The target was a PilZ domain-containing protein from Sporosarcina.

Target sequence: MLYKRHEYFRHSFGTPLEATFRILVEGSTNESNPGKCLLLDISPGGSKIISSFDLPVEGMSGSIHLKLEFTLFETPIDIDGKIAWKKHTVDGFQYGIDFVEDPSVAKLIVDELKLRRRTEIGPTDGKKS

Starting minibinder sequence: QKKLTEGEAAFIAAKANAQLGEGFKERMKIEIENGEFVLKAKDENGKLTSQDTADTEEEKEMLISFVKKFLEDLKQ

Folding the sequences together gives this model.
């Protein structure tokens, strides 16, 4: 484990990042059809997402597990997670996702965020260095 | 363990603006909000493109390290 969940700061997107999720049914190898969501923030340990899909978190005896797919800069990222909390908002449903610990994917998230930062700021002023 | 004060955050933001040139000085801003350090970044139209939030002392130290590395990377 290269990054601890609470040792790395949280990155919030100014324009929420498009992503897809698939629900992993407990006791089954089948995944749901993909659903669309938006990542509101991300760290190596988790993400806050928003979706129009109303997942039945309240009625479950266990956690809902899902697979998230997204790209921060250029390398597609797949990561499994569980829903830690749900909140209904005017724009849809927010979910707190705790990622399954995977040091190589956590490092990829950090590295891709570094690369993404340059695109978020845009080109530097070419006049001065 | 080093704590990031409001003055240190302001200095890092000023250094980032100097590194990015005059066109970018309105685009990066470090603030203290509710005991958290918040690095805000905006595009040329003033739209918030991202923000980074550090709450614990370890997160604040990591944010400082990230900003220093980011400034170094902008030199290329």

Nobody measured binding here, and every structure and outcome came from a computer prediction.

The first variant had tyrosine in place of Asp52, on the binder's third strand. The aspartate lay against the target's Phe9 and His11, hydrogen-bonded to that histidine and formed a salt bridge with target Arg117. The predicted effect was negative. With tyrosine, the binder could not be placed reliably on the target, perhaps because a bulky, neutral ring could not stand in for a small carboxylate with two polar partners.

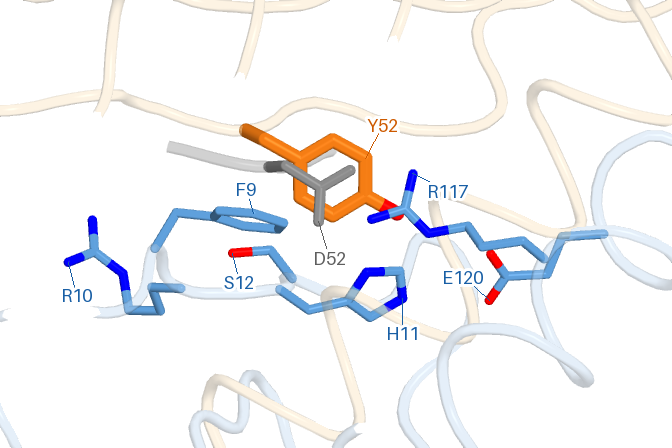
Tyrosine (orange) in place of binder Asp52 (gray), with target residues including Phe9, His11 and Arg117 in blue. Only one of the repeated predictions is pictured each time, with dashes for its possible hydrogen bonds; some don't hold up in repeat predictions, and the text doesn't count them.

The starting design remained the parent, meaning the best design so far, and the next variant put alanine in place of the same Asp52. This also ranked worse, and its position on the target was uncertain. Since a small side chain fell short as well as a large one, the likelier common cause was the loss of the aspartate's bonds to target His11 and Arg117.

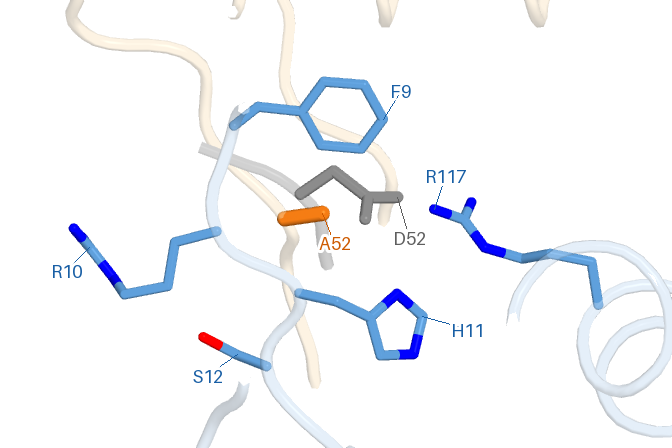
Alanine in place of binder Asp52, near target Phe9, His11 and Arg117.

On the same strand came leucine in place of Thr49, which made a backbone hydrogen bond with target Gly14 and rested against target Glu120. Predicted affinity increased, and this variant became the parent. Leucine kept both interactions, while binder Phe66 gained a contact with target Lys114. The longer, nonpolar side chain may have covered the hydrocarbon stem of Glu120 more effectively.

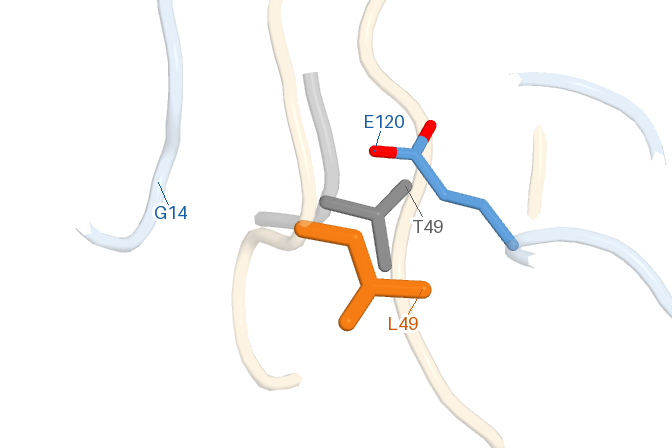
Leucine in place of binder Thr49, beside target Gly14 and Glu120.

The binder's second helix then received tyrosine in place of Asp73, a residue that only grazed target Arg118. The calculation favored the replacement, and it was carried forward. The tyrosine packed against Arg118, plausibly because an aromatic ring offers a broad face to an arginine. That apparently outweighed a new approach of two positive charges, binder Lys69 and target Lys114.

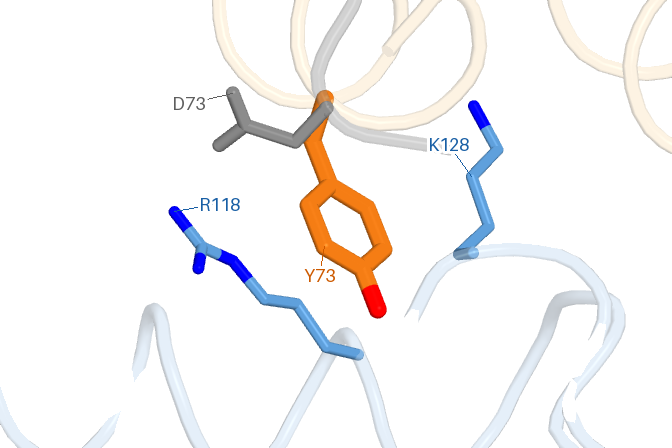
Tyrosine in place of binder Asp73, with target Arg118 and Lys128.

Phenylalanine in place of Tyr73 removed just the hydroxyl from the ring lying on target Arg118. This was predicted to be deleterious, so tyrosine stayed. Phenylalanine still packed against the arginine, and the contacts therefore did not explain the difference. The comparison suggested some value in the hydroxyl, although no hydrogen bond was identified for it.

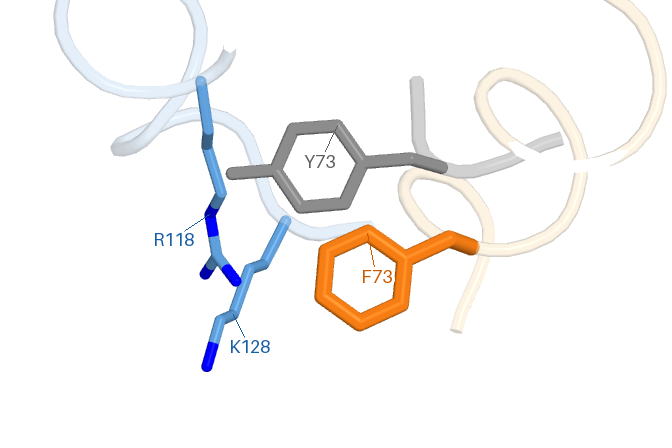
Phenylalanine in place of binder Tyr73, with target Arg118 and Lys128.

Next was isoleucine in place of Ala13, a residue of the binder's first helix with no consistent target contact. The variant ranked better and took over as parent. Isoleucine made no consistent contact either, but binder Arg27 now met target Asp125, and binder Leu74 met target Ile121. Target Lys114 lost both its contact with binder Phe66 and its closeness to binder Lys69. The benefit was presumably indirect, perhaps through altered packing within the binder.

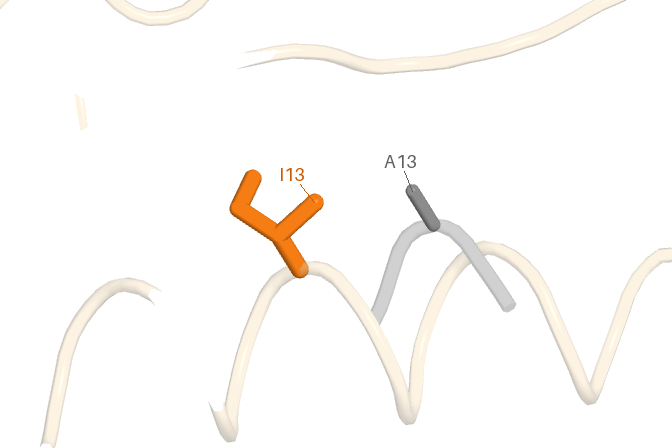
Isoleucine in place of binder Ala13, with no target residue near enough to show.

Another variant in that helix had lysine in place of Phe24, whose ring touched the target's Ile121, Pro123, Asp125 and Gly126. Predicted affinity decreased sharply. The lysine found no lasting partner and the binder shifted, with its Met28 and Leu74 losing target Ile121 and its Arg27 no longer packing against target Asp125. The ring probably anchored a hydrophobic cluster around Ile121, a job for which a flexible, charged side chain was poorly suited.

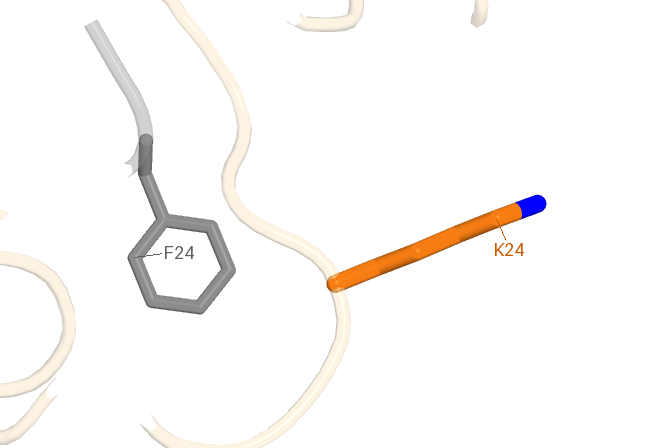
Lysine in place of binder Phe24, with no target residue near enough to show.

Tryptophan in place of Thr56 altered a binder loop residue that just brushed target His6. The predicted effect was strongly negative, and no dependable model of the complex emerged. So marginal a contact hardly explained this. The large ring may have crowded the target or disturbed the loop leading into the binder's second helix.

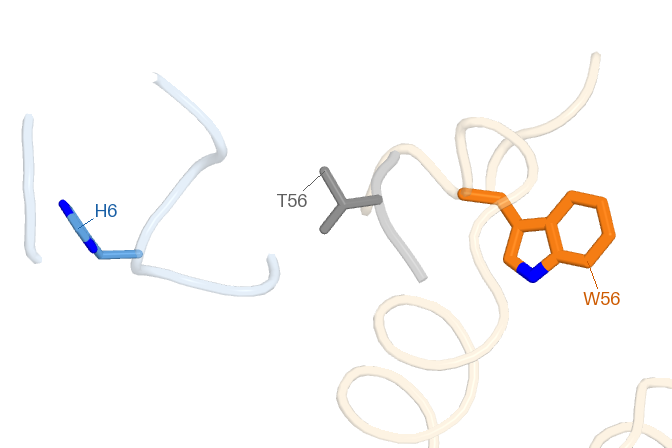
Tryptophan in place of binder Thr56, near target His6.

Back on the binder's third strand, alanine in place of Ser50 took away a hydroxyl that hydrogen-bonded to target Arg117 and Glu120. The calculation heavily disfavored this variant and left its docking unresolved. Because the two side chains were similar in size, the missing hydrogen bonds were the most likely cause.

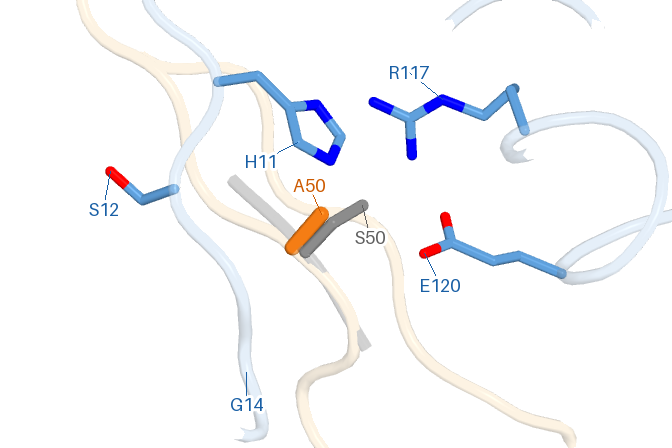
Alanine in place of binder Ser50, with target residues including His11, Arg117 and Glu120.

One position earlier came histidine in place of Leu49, which paired through its backbone with target Gly14 and leaned on target Glu120. It ranked far worse than the parent, with no trustworthy bound arrangement. Histidine could in principle have made the same backbone bond, so the trouble probably lay in its rigid, polar ring, at a site that had accepted threonine and preferred leucine.

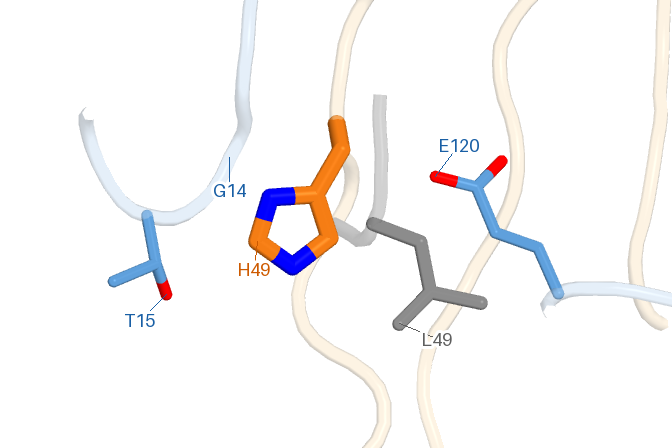
Histidine in place of binder Leu49, beside target Gly14, Thr15 and Glu120.

Lysine in place of binder Ser50 put a long, positive side chain where the serine had bonded to target Arg117 and Glu120. The replacement was predicted to be highly deleterious, and the complex was poorly defined. Although lysine might have paired with the glutamate, it would also have brought bulk and like charge toward the arginine. Together with the alanine result, this suggested a need for a side chain both small and able to hydrogen-bond.

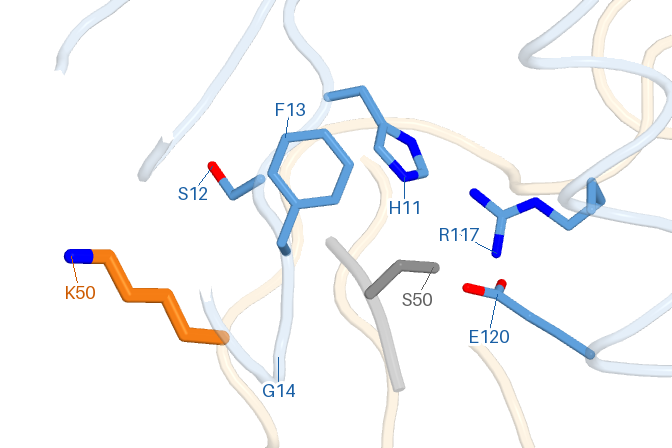
Lysine in place of binder Ser50, with target residues including Phe13, Arg117 and Glu120.

The following variant carried glutamine in place of Arg27. From a binder loop, the arginine hydrogen-bonded to the backbone of target Glu120, packed against target Ile121 and Asp125, and formed a salt bridge with that aspartate. There was a large decrease in predicted affinity. Glutamine retained only the Ile121 contact, and binder Phe24 lost touch with target Pro123, Asp125 and Gly126. Arginine's reach and charge seemed to have helped hold this stretch of the target against the binder.

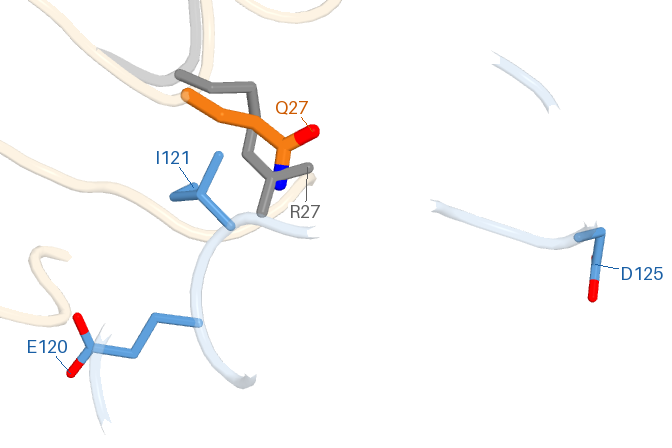
Glutamine in place of binder Arg27, with target Glu120, Ile121 and Asp125.

In the binder's second helix, phenylalanine went in place of Met62, which sat against target Tyr8 and Phe9. The variant ranked worse. Yet the ring kept both neighbors and added target Glu7, while binder Thr53 gained packing with target Arg10. These extra contacts gave no account of the decline, though flexible methionine may have fitted the surface more comfortably than a rigid ring.

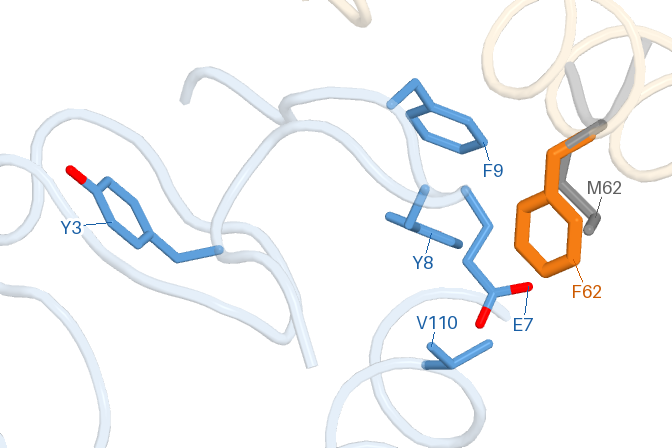
Phenylalanine in place of binder Met62, with target residues including Glu7, Tyr8 and Phe9.

Asparagine in place of Leu48 changed the loop just before the binder's third strand, where the leucine made only glancing contact with target Gly14. This was strongly disfavored by the calculation, which could not settle where the binder sat. The interface contacts offered little explanation. One possibility was that leucine supported the binder's own structure at the entrance to the strand.

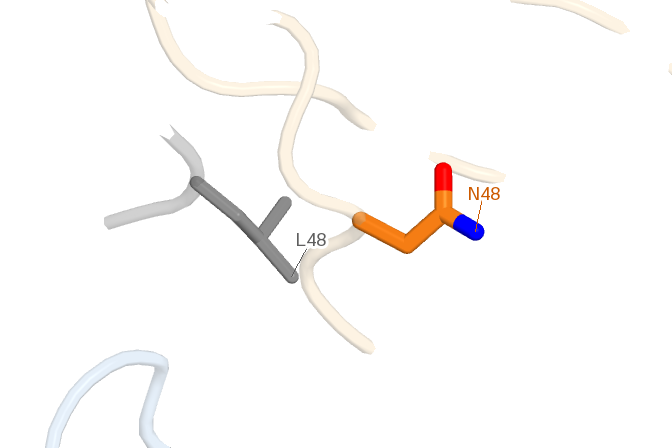
Asparagine in place of binder Leu48, with no target residue near enough to show.

Then came leucine in place of binder Tyr73, which in this parent touched both Arg118 and Pro123 of the target. Predicted affinity decreased. Leucine held no persistent target contact, and although binder Ala41 reached target Ile121, binder Phe24 and Arg27 lost their packing around target Asp125. Leucine probably lacked the reach and flat face of a ring, and the earlier phenylalanine result suggested that even a ring was not the whole of tyrosine's advantage.

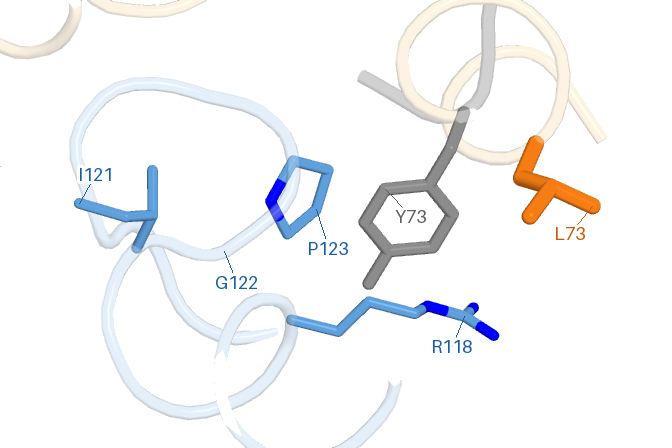
Leucine in place of binder Tyr73, with target Arg118, Ile121, Gly122 and Pro123.

Next door, glutamate in place of Leu74 introduced a charge where the binder lay against target Ile121 and Gly122. The predicted effect was large and negative. Glutamate touched target Pro123 instead, and once more binder Phe24 and Arg27 lost packing around target Asp125. A carboxylate was likely a poor neighbor for the nonpolar Ile121.

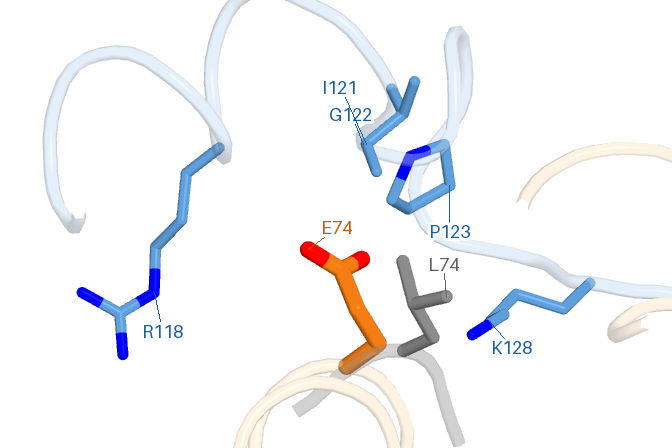
Glutamate in place of binder Leu74, with target residues including Ile121, Gly122 and Pro123.

Earlier in that helix came the reverse exchange, leucine in place of Glu59. The glutamate ran alongside the target's His6, Glu7, Tyr8 and Phe9. This variant ranked much worse and yielded no reliable binding geometry. No salt bridge or hydrogen bond had been identified for the glutamate, so the reason was unclear, but its slender stem and polar tip may have suited this partly polar loop better than a branched hydrocarbon.

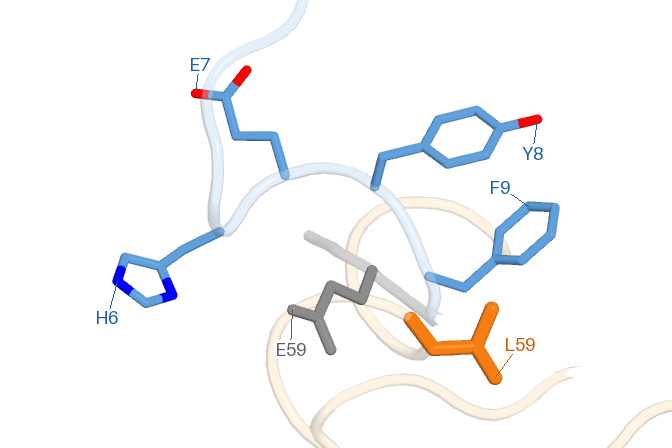
Leucine in place of binder Glu59, alongside target His6, Glu7, Tyr8 and Phe9.

Asparagine in place of Gln51 shortened a side chain on the binder's third strand by one carbon, at a residue whose backbone hydrogen-bonded to that of target Ser12. Predicted affinity fell steeply, and the binder's placement became doubtful. A backbone bond alone did not explain a side-chain preference. However, asparagine is generally less at home in strands than glutamine, and it may have unsettled the pairing.

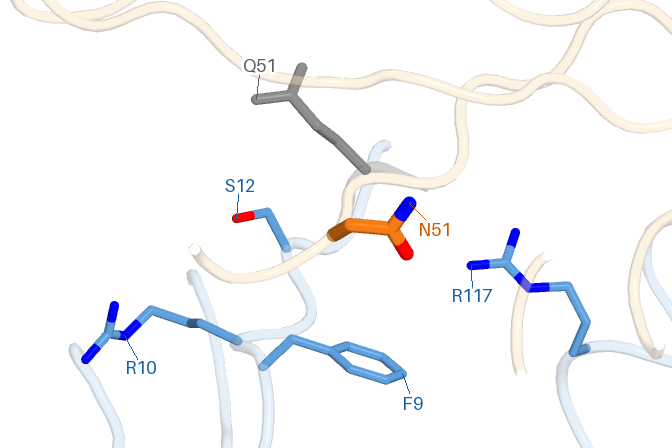
Asparagine in place of binder Gln51, with target Phe9, Arg10, Ser12 and Arg117.

In the binder's first helix, tyrosine went in place of Gly23, which only skimmed target Asp125 and Gly126. The replacement was predicted to be beneficial and was kept. The tyrosine itself had no regular target partner. Elsewhere, binder Met28 gained target Arg117 and binder Phe66 regained target Lys114, while the binder gave up the contacts of Phe24 with Asp125 and of Tyr73 with Pro123, along with Arg27's hydrogen bond to the target backbone. This mixed exchange gave no clear explanation, though replacing a flexible glycine may have steadied the helix.

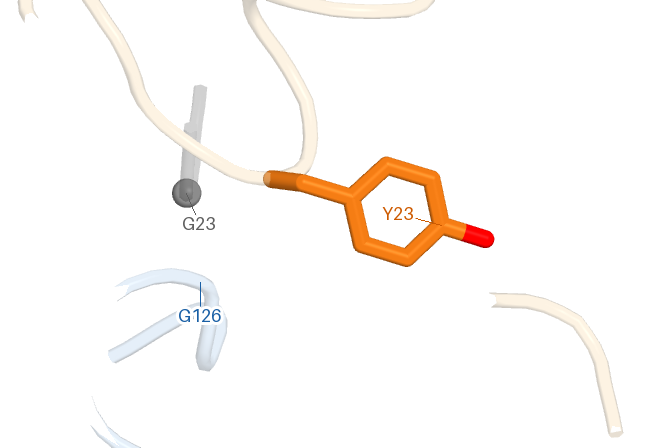
Tyrosine in place of binder Gly23, near target Gly126.

That variant was the best overall. It combined isoleucine in place of Ala13, tyrosine in place of Gly23, leucine in place of Thr49 and tyrosine in place of Asp73. It ranked far better than the starting design, and its interface was predicted with confidence.

Final minibinder sequence: QKKLTEGEAAFIIAKANAQLGEYFKERMKIEIENGEFVLKAKDENGKLLSQDTADTEEEKEMLISFVKKFLEYLKQ

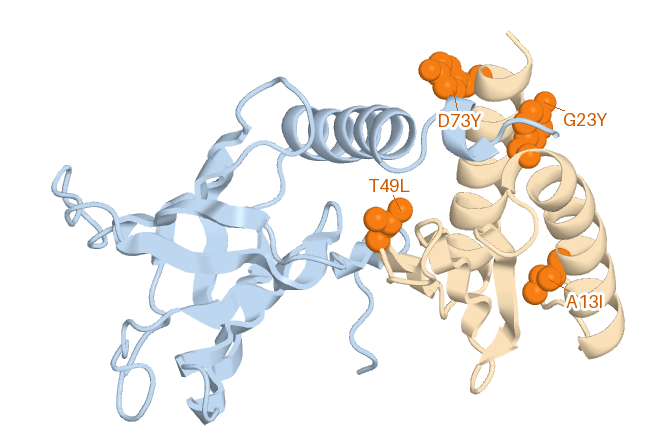
The whole final complex, with the target in pale blue, the binder in pale orange and the side chains that differ from the start as orange spheres.

What the predictions favored against this target began with a binder strand paired to the target's own, through backbone bonds from binder positions 49, 51 and 53 to target Gly14, Ser12 and Arg10. Along that strand they preferred leucine at 49 against target Glu120, a small serine at 50 bonding to target Arg117 and Glu120, glutamine over asparagine at 51, and aspartate at 52 to engage target His11 and Arg117.

Around the strand, the favored design relied largely on nonpolar packing. Binder Phe24, Met28 and Phe70, joined by Arg27, gathered around target Ile121, while binder Glu59, Met62, Leu63 and Phe66 covered target Tyr8 and Phe9. Tyrosine was the best residue tried at binder position 73, facing target Arg118. Binder Ile13 and Tyr23 were also favored, apparently for indirect reasons.

The predictions argued against trading the binder's hydrophobic residues at 24 and 74 for charged ones, giving up the polar interactions at 50 and 52, shortening Arg27 to glutamine, or putting leucine at 59. They also disfavored the rings tried at 49, 56 and 62, and asparagine at 48. Contact alone was an imperfect guide, since a variant could touch more of the target and rank worse, while residues that scarcely reached it could matter a great deal.